# A nanobody against a YhcH/YjgK/YiaL family protein

The target is a YhcH/YjgK/YiaL family protein from Bacteroidota.

Target sequence: MVTQNPTKNYDSTEWESHKKYIDLQYVISGEEKIAVHPITKLKITKPYDASKDIVNYSGEGNIYTNVPETFFLFFPSDGHRPNITTGGNKADKKIIIKIRYAN

Starting nanobody, numbered sequentially along the chain: QVQLQESGGGLVQAGGSLRLSCAASGRTSSINAMGWFRQAPGKEREFVATVILIVGLTVYADFVKGRFTLSRDNAKNMVYLQMNSLKPEDTAVYYCGAWPGDIIPLGPDGVDYWGQGTQVTVSS

This is the structural model for those sequences.
Amino acid sequence: MVTQNPTKNYDSTEWESHKKYIDLQYVISGEEKIAVHPITKLKITKPYDASKDIVNYSGEGNIYTNVPETFFLFFPSDGHRPNITTGGNKADKKIIIKIRYAN
Amino acid sequence: QVQLQESGGGLVQAGGSLRLSCAASGRTSSINAMGWFRQAPGKEREFVATVILIVGLTVYADFVKGRFTLSRDNAKNMVYLQMNSLKPEDTAVYYCGAWPGDIIPLGPDGVDYWGQGTQVTVSS
Repeated sequence: MVTQNPTKNYDSTEWESHKKYIDLQYVISGEEKIAVHPITKLKITKPYDASKDIVNYSGEGNIYTNVPETFFLFFPSDGHRPNITTGGNKADKKIIIKIRYAN
Repeated sequence: QVQLQESGGGLVQAGGSLRLSCAASGRTSSINAMGWFRQAPGKEREFVATVILIVGLTVYADFVKGRFTLSRDNAKNMVYLQMNSLKPEDTAVYYCGAWPGDIIPLGPDGVDYWGQGTQVTVSS
């Protein structure tokens, strides 16, 4: 999936994880920050939605910058909070690919 | 629309090697992953290997890890499956598949485009 969205202030973003899939996020252009933390150290705020393969959380984690021609892989144990602005209302364009994790 | 054409199949003795090729044509920029499946007589089509084209990440079925190597040439819209240490159990029709979607299920049900298949026969 190719997305092209404005990045958001940290407080307007959400922690998430997936149970069925590895989440690959590759930035084509622009940049965004991503927070990462093990899900065992985050507090669930929305329980698992099997139709969307998503859990949502609250908490804190380490923040990294995802720049063009780089990517992140998030396994089911990796909580991630993407789409955080590096400044202002800048947008970025990225590819999101879900890869089946073993059942 | 995407068309896939396999080549490189044939007859080989156990322990031998073959290199399969898959050429993609048409709207190839919409493809996120390409890979290989196989189907032996009387069996379901099963996953062998896939590559995520933009980053080169490869995924292998457990049975073929270490014996097969998947590689890509994005400029030529080609993927290659180098098959070493072949066993009679590897005898099957090998199909190239492609995924334009953002979900890579590692099973045949999620593949949008198939080639015609190429026969690999490994004699004992």

Every structure and verdict here comes from computation, with no affinity measured.

## CDR3 and the neighboring loops

What do the binder swaps I104R and P105L, both in CDR3, do?

Prediction: The candidate ranks far worse than the starting design and cannot be placed reliably on the target. I104 lay against the target's I97 and I99, its backbone hydrogen-bonding with the backbones of target K98 and R100, while P105 only grazed R100. A charge among those isoleucines is a likely problem, though the swaps are not separated here.

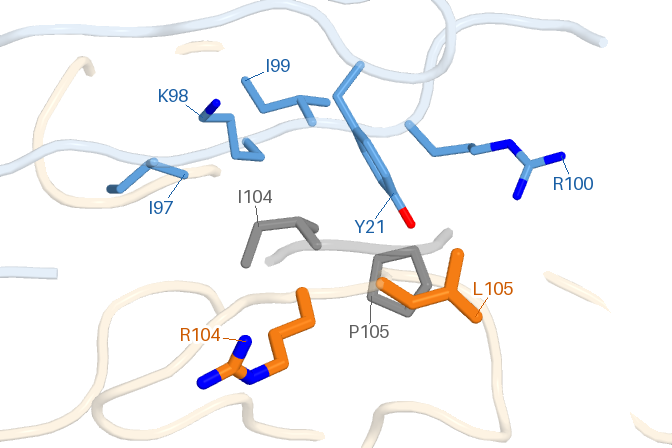
I104R and P105L laid onto the earlier pose by target Y21 and I97 to R100, with old side chains gray, new ones orange and target residues blue. Here and below, any dashes link polar atoms that lie close in one sampled model; a bond that most other predictions lack is treated as absent in the text.

What about N32F in CDR1 together with I104D?

Prediction: This pair is strongly disfavored by the calculation and yields no dependable pose. N32 had only brushed the target's I97. Aspartate at 104 would put a charge on the hydrophobic patch of target I97 and I99, making it the likelier culprit.

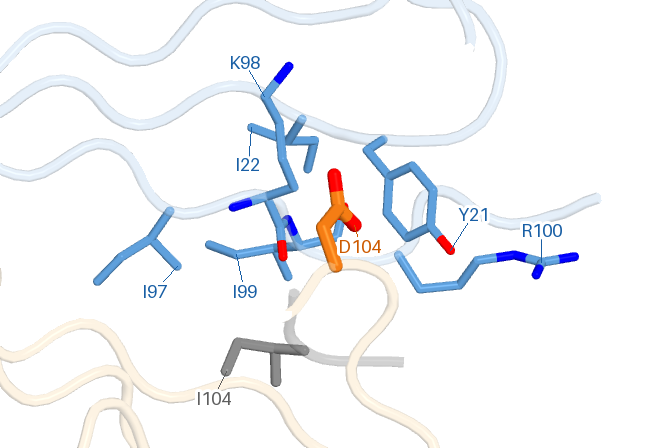
I104D laid onto the earlier pose near target Y21, I97 and I99.

How does L57K in CDR2 fare alongside P105R?

Prediction: It is a far poorer predicted binder, with an uncertain pose. Lysine replaces a leucine that rested on the target's L73, and arginine adds positive charge near target R100. Either could be responsible.

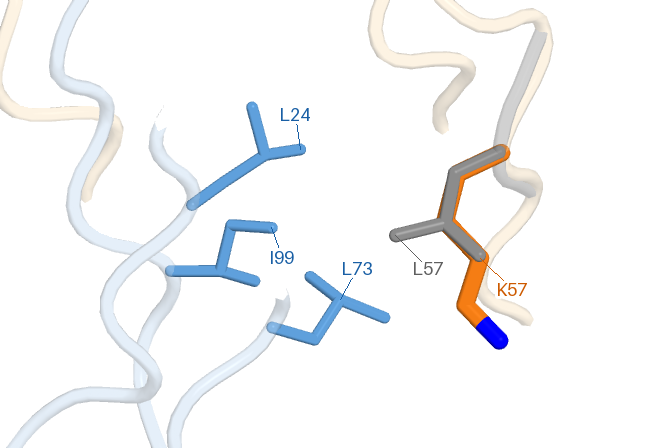
L57K laid onto the earlier pose near target L24, L73 and I99.

What does N32Y do alone?

Prediction: The ranking stays about the same, so the starting design remains the working design. Tyrosine settles against the target's I97, which asparagine scarcely reached, but the extra contact brings no clear gain.

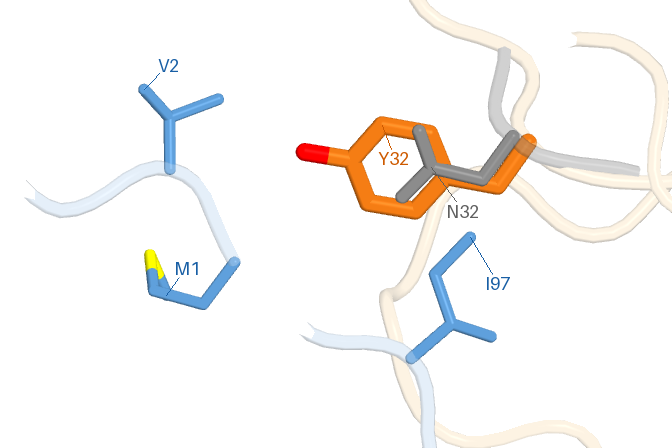
N32Y with target M1, V2 and I97.

How does D102S in CDR3 compare?

Prediction: It ranks worse, and its pose is unreliable. D102 leaned on the target's M1 and formed a backbone hydrogen bond with target K98. Serine could keep that bond, so the contacts do not readily explain the drop.

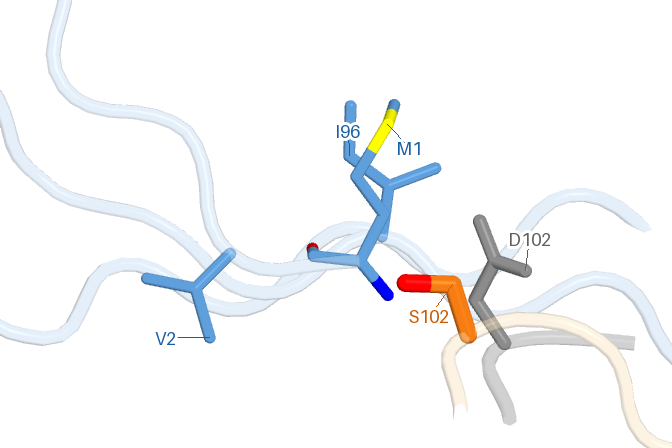
D102S laid onto the earlier pose near target M1, V2 and I96.

What happens with I54S in CDR2 and I103L in CDR3?

Prediction: The calculation heavily disfavors this candidate and finds no trustworthy placement. I54 sat against the target's Y26, and I103 against target Y21 and K98. Leucine preserves hydrophobic bulk whereas serine removes it, so suspicion falls mainly on I54S.

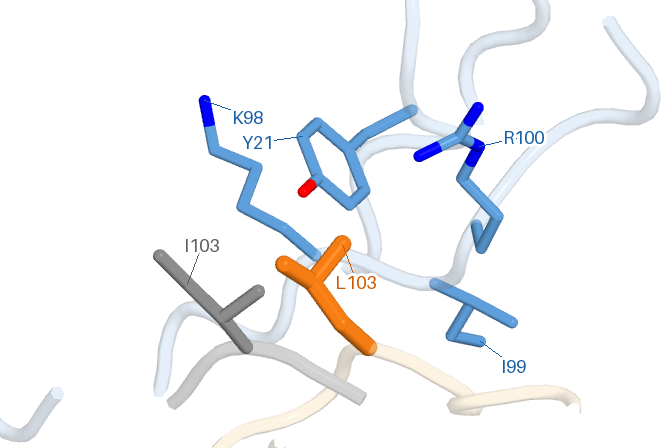
I103L laid onto the earlier pose near target Y21 and K98.

## Around the target's 97–100 strand and aromatic residues

What does P105D do in CDR3?

Prediction: This candidate is a better predicted binder and becomes the working design. Where proline hardly met the target's R100, aspartate lies against it and forms a salt bridge. Pairing opposite charges probably accounts for the gain.

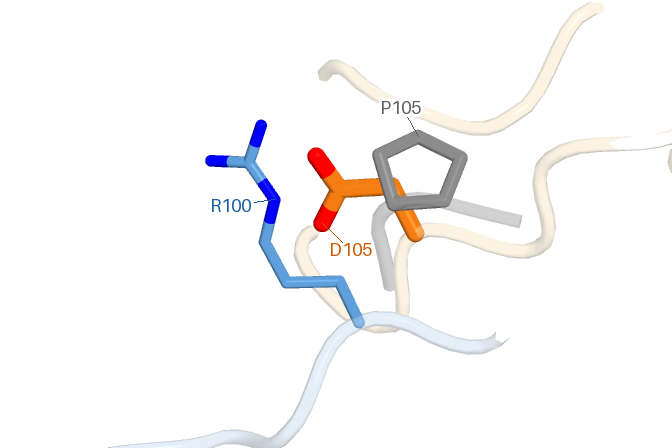
P105D with target R100.

How does I104E fare next door?

Prediction: It ranks much worse, with no credible pose. The isoleucine it replaces covered the target's I97 and I99. Although target K98 and R100 are positive, position 104 meets them through the backbone. Side chains alternate faces along a strand, so glutamate would probably point at the isoleucines instead.

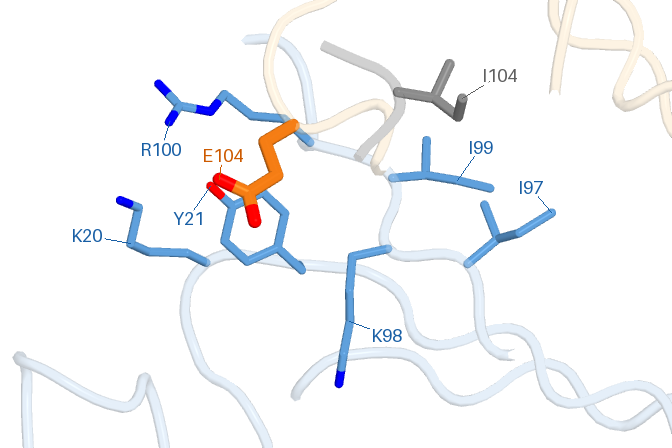
I104E laid onto the earlier pose near target I97 to R100.

What follows from V55A in CDR2?

Prediction: The calculation has no clear preference, and V55 stays. Alanine touches the target's Y26 and F71 just as valine did, suggesting that a methyl group is enough here.

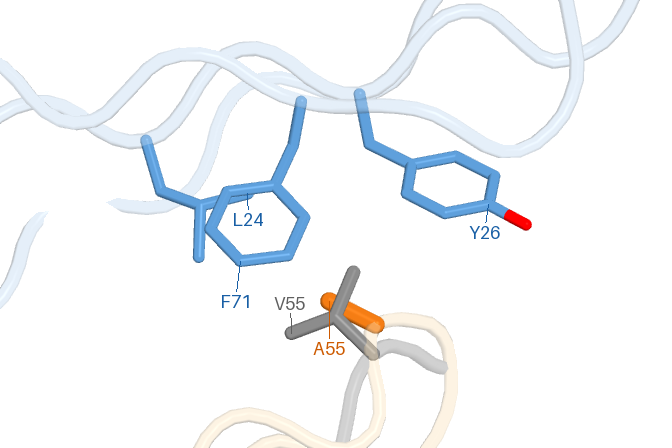
V55A with target L24, Y26 and F71.

What about I104R by itself?

Prediction: The result is a far poorer predicted binder that cannot be positioned with confidence. This swap alone is enough to unsettle the modelled complex. Both charge signs now fare badly at 104, which suggests that the target's I97 and I99 need a nonpolar partner.

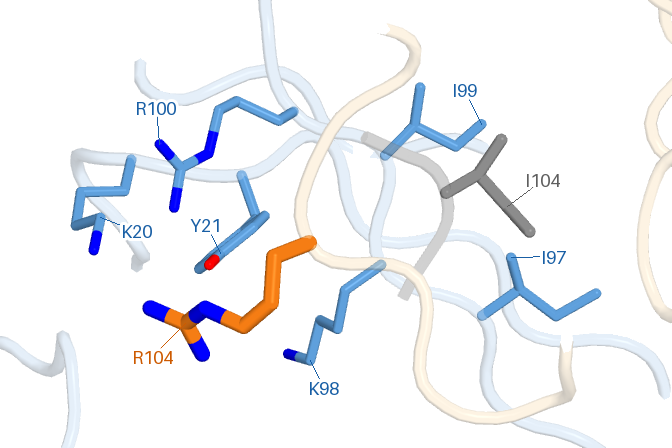
I104R laid onto the earlier pose near target Y21, I97 and I99.

How does N32Y do when paired with L106Y in CDR3?

Prediction: The pair is favored by the calculation, and both swaps enter the working design. Y32 again reaches the target's I97. L106 had only slight contact with target R100 in the preceding working design, whereas Y106 lies along it and hydrogen-bonds to its backbone.

Nearby, binder D105 gains contact and a hydrogen bond with target Y21, and keeps its salt bridge to R100 while losing close packing there. Binder I104 loses contact with target I97. The earlier neutral result for N32Y points toward L106Y as the main contributor, but L106Y is never tested alone.

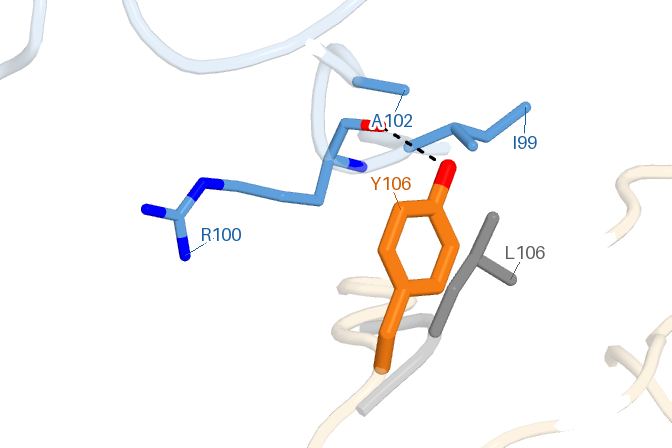
L106Y with target I99, R100 and A102.

What does I54S do on its own?

Prediction: It ranks far below the working design, and the pose becomes uncertain. Small, polar serine probably cannot cover the target's Y26 ring as isoleucine did. This swap could therefore explain the earlier result with I103L.

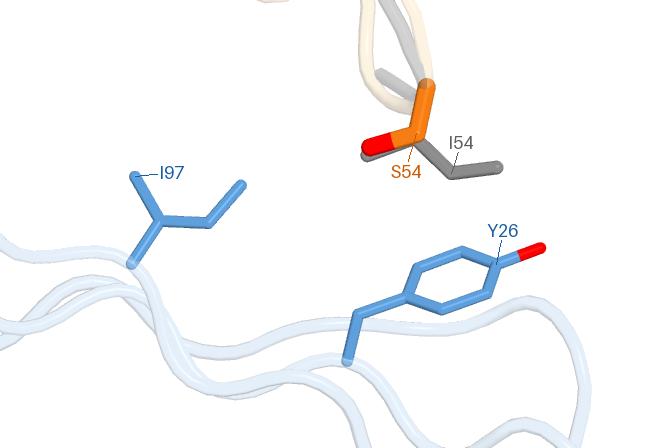
I54S laid onto the earlier pose near target Y26 and I97.

How does I103T compare?

Prediction: It is about as good a predicted binder, and I103 is retained. At this stage isoleucine touches the target's Y21, while threonine touches both Y21 and K98. This side of the strand seems to tolerate a smaller, more polar residue.

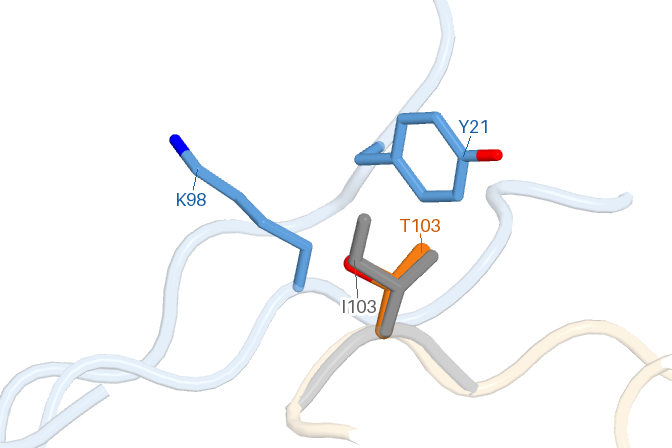
I103T with target Y21 and K98.

What do I54Q and V59P, both in CDR2, do together?

Prediction: They are sharply disfavored, leaving no reliable pose. Glutamine puts a polar group where I54 met the target's Y26, echoing the serine swap. V59 only skimmed target I99, but proline could distort the binder's backbone, so the blame cannot be assigned.

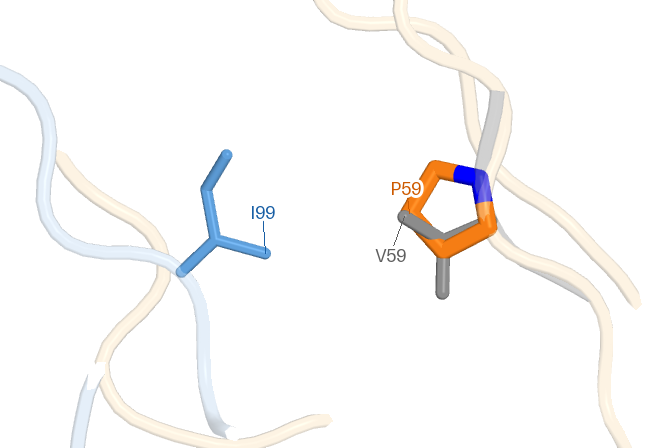
V59P laid onto the earlier pose near target I99.

## The target's N-terminus, Y21 and R100

What does D102S do now that the binder carries Y32, D105 and Y106?

Prediction: It ranks better and is carried into the working design. In this setting, both aspartate and serine hydrogen-bond to the backbone of the target's M1 and keep the backbone bond with target K98. Serine gives up packing against M1, while binder I103 regains contact with K98.

The smaller residue may let the loop settle more closely, though the contacts do not establish why. The same swap ranked worse in the starting design, so its effect depends on the surrounding sequence.

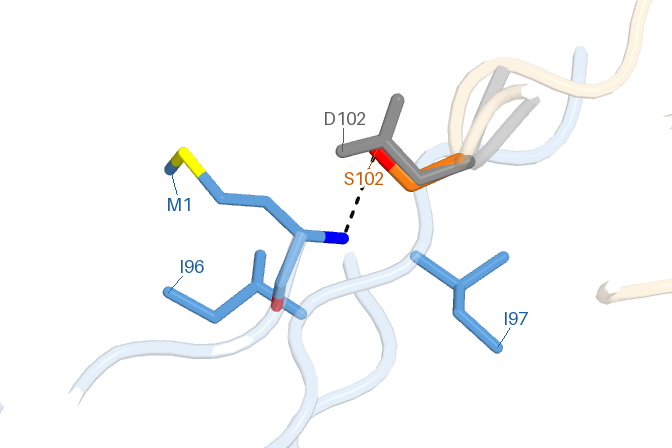
D102S with target M1, I96 and I97.

What about S102I at the same position?

Prediction: The candidate is a poorer predicted binder. Isoleucine rests on the target's M1 and preserves the backbone bond with K98, but loses the hydrogen bond to M1. Binder Y32 also comes away from target I97. The added hydrophobic contact apparently does not repay these losses.

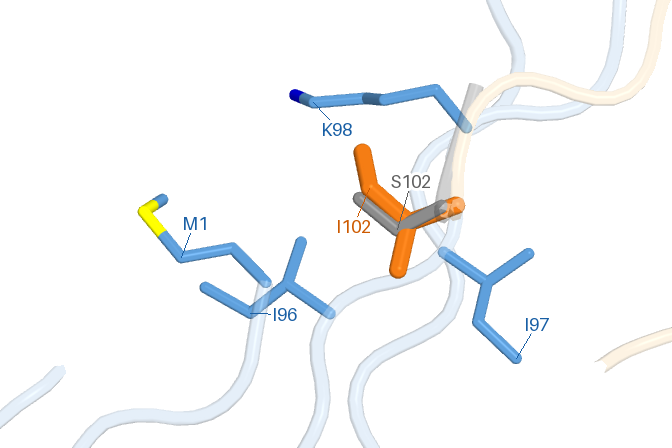
S102I with target M1 and I96 to K98.

How do T58P in CDR2 and D105E fare together?

Prediction: The calculation favors them, and both join the working design. Glutamate keeps aspartate's contact and hydrogen bond with the target's Y21 and its salt bridge with R100, and adds packing against R100. Binder I104 recovers its contact with target I97.

Neither threonine nor proline at 58 touches the target consistently. Glutamate's longer reach is a plausible explanation, but proline might help by stiffening CDR2, and neither swap is tested alone.

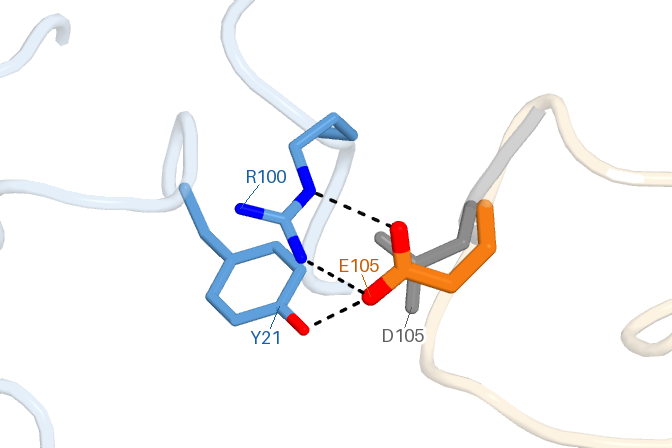
D105E with target Y21 and R100.

What does I103Y do?

Prediction: The ranking is essentially unchanged, and the swap is not kept. Tyrosine meets the target's Y21 and K98 as isoleucine did, and binder S102 gains packing against target M1. As with threonine, a quite different side chain makes little difference.

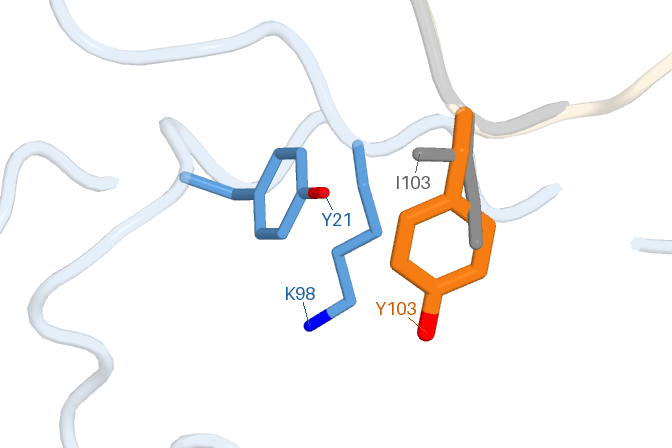
I103Y with target Y21 and K98.

## The whole interface

The best design carries N32Y, T58P, D102S, P105E and L106Y. It ranks far better than the starting design, and its predicted interface is confident.

Final sequence: QVQLQESGGGLVQAGGSLRLSCAASGRTSSIYAMGWFRQAPGKEREFVATVILIVGLPVYADFVKGRFTLSRDNAKNMVYLQMNSLKPEDTAVYYCGAWPGSIIEYGPDGVDYWGQGTQVTVSS

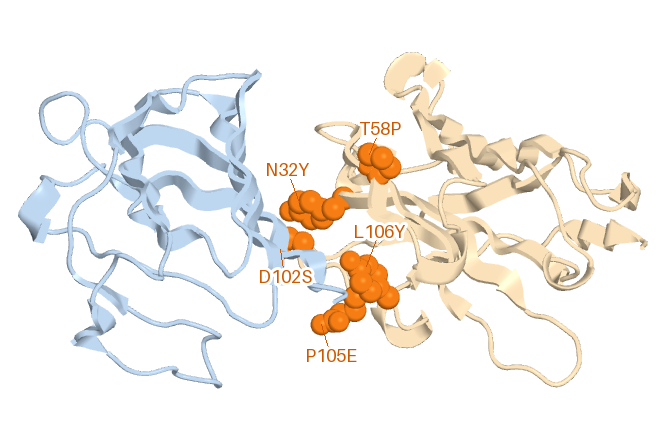
The final complex, with the target pale blue, the binder pale orange and side chains that differ from the start as orange spheres.

## What this target wants

The predictions favor a CDR3 that runs along the target's strand, with backbone hydrogen bonds from binder 102 and 104 to target K98 and R100. Hydrophobic side chains cover the adjoining surface: binder I104 and I52 on target I97 and I99, I54 on Y26, and L57 on L73. Positions 104 and 54 have the clearest support for keeping isoleucine, while 52 is untested and 57 was changed only in a pair.

Near the target's R100 and Y21, the calculation favors an acidic residue at binder 105. The best design uses glutamate, beside a tyrosine at 106 that bonds to the R100 backbone. Serine is favored at 102, where it bonds to the backbone of target M1, but only in the later sequence context.

There is more freedom at binder 103, which accepts threonine or tyrosine, and at 55, which accepts alanine. Binder Y32 covers target I95 and I97 without a demonstrated benefit of its own. For predicted binding, avoid either charge at 104, a polar residue at 54 and isoleucine at 102.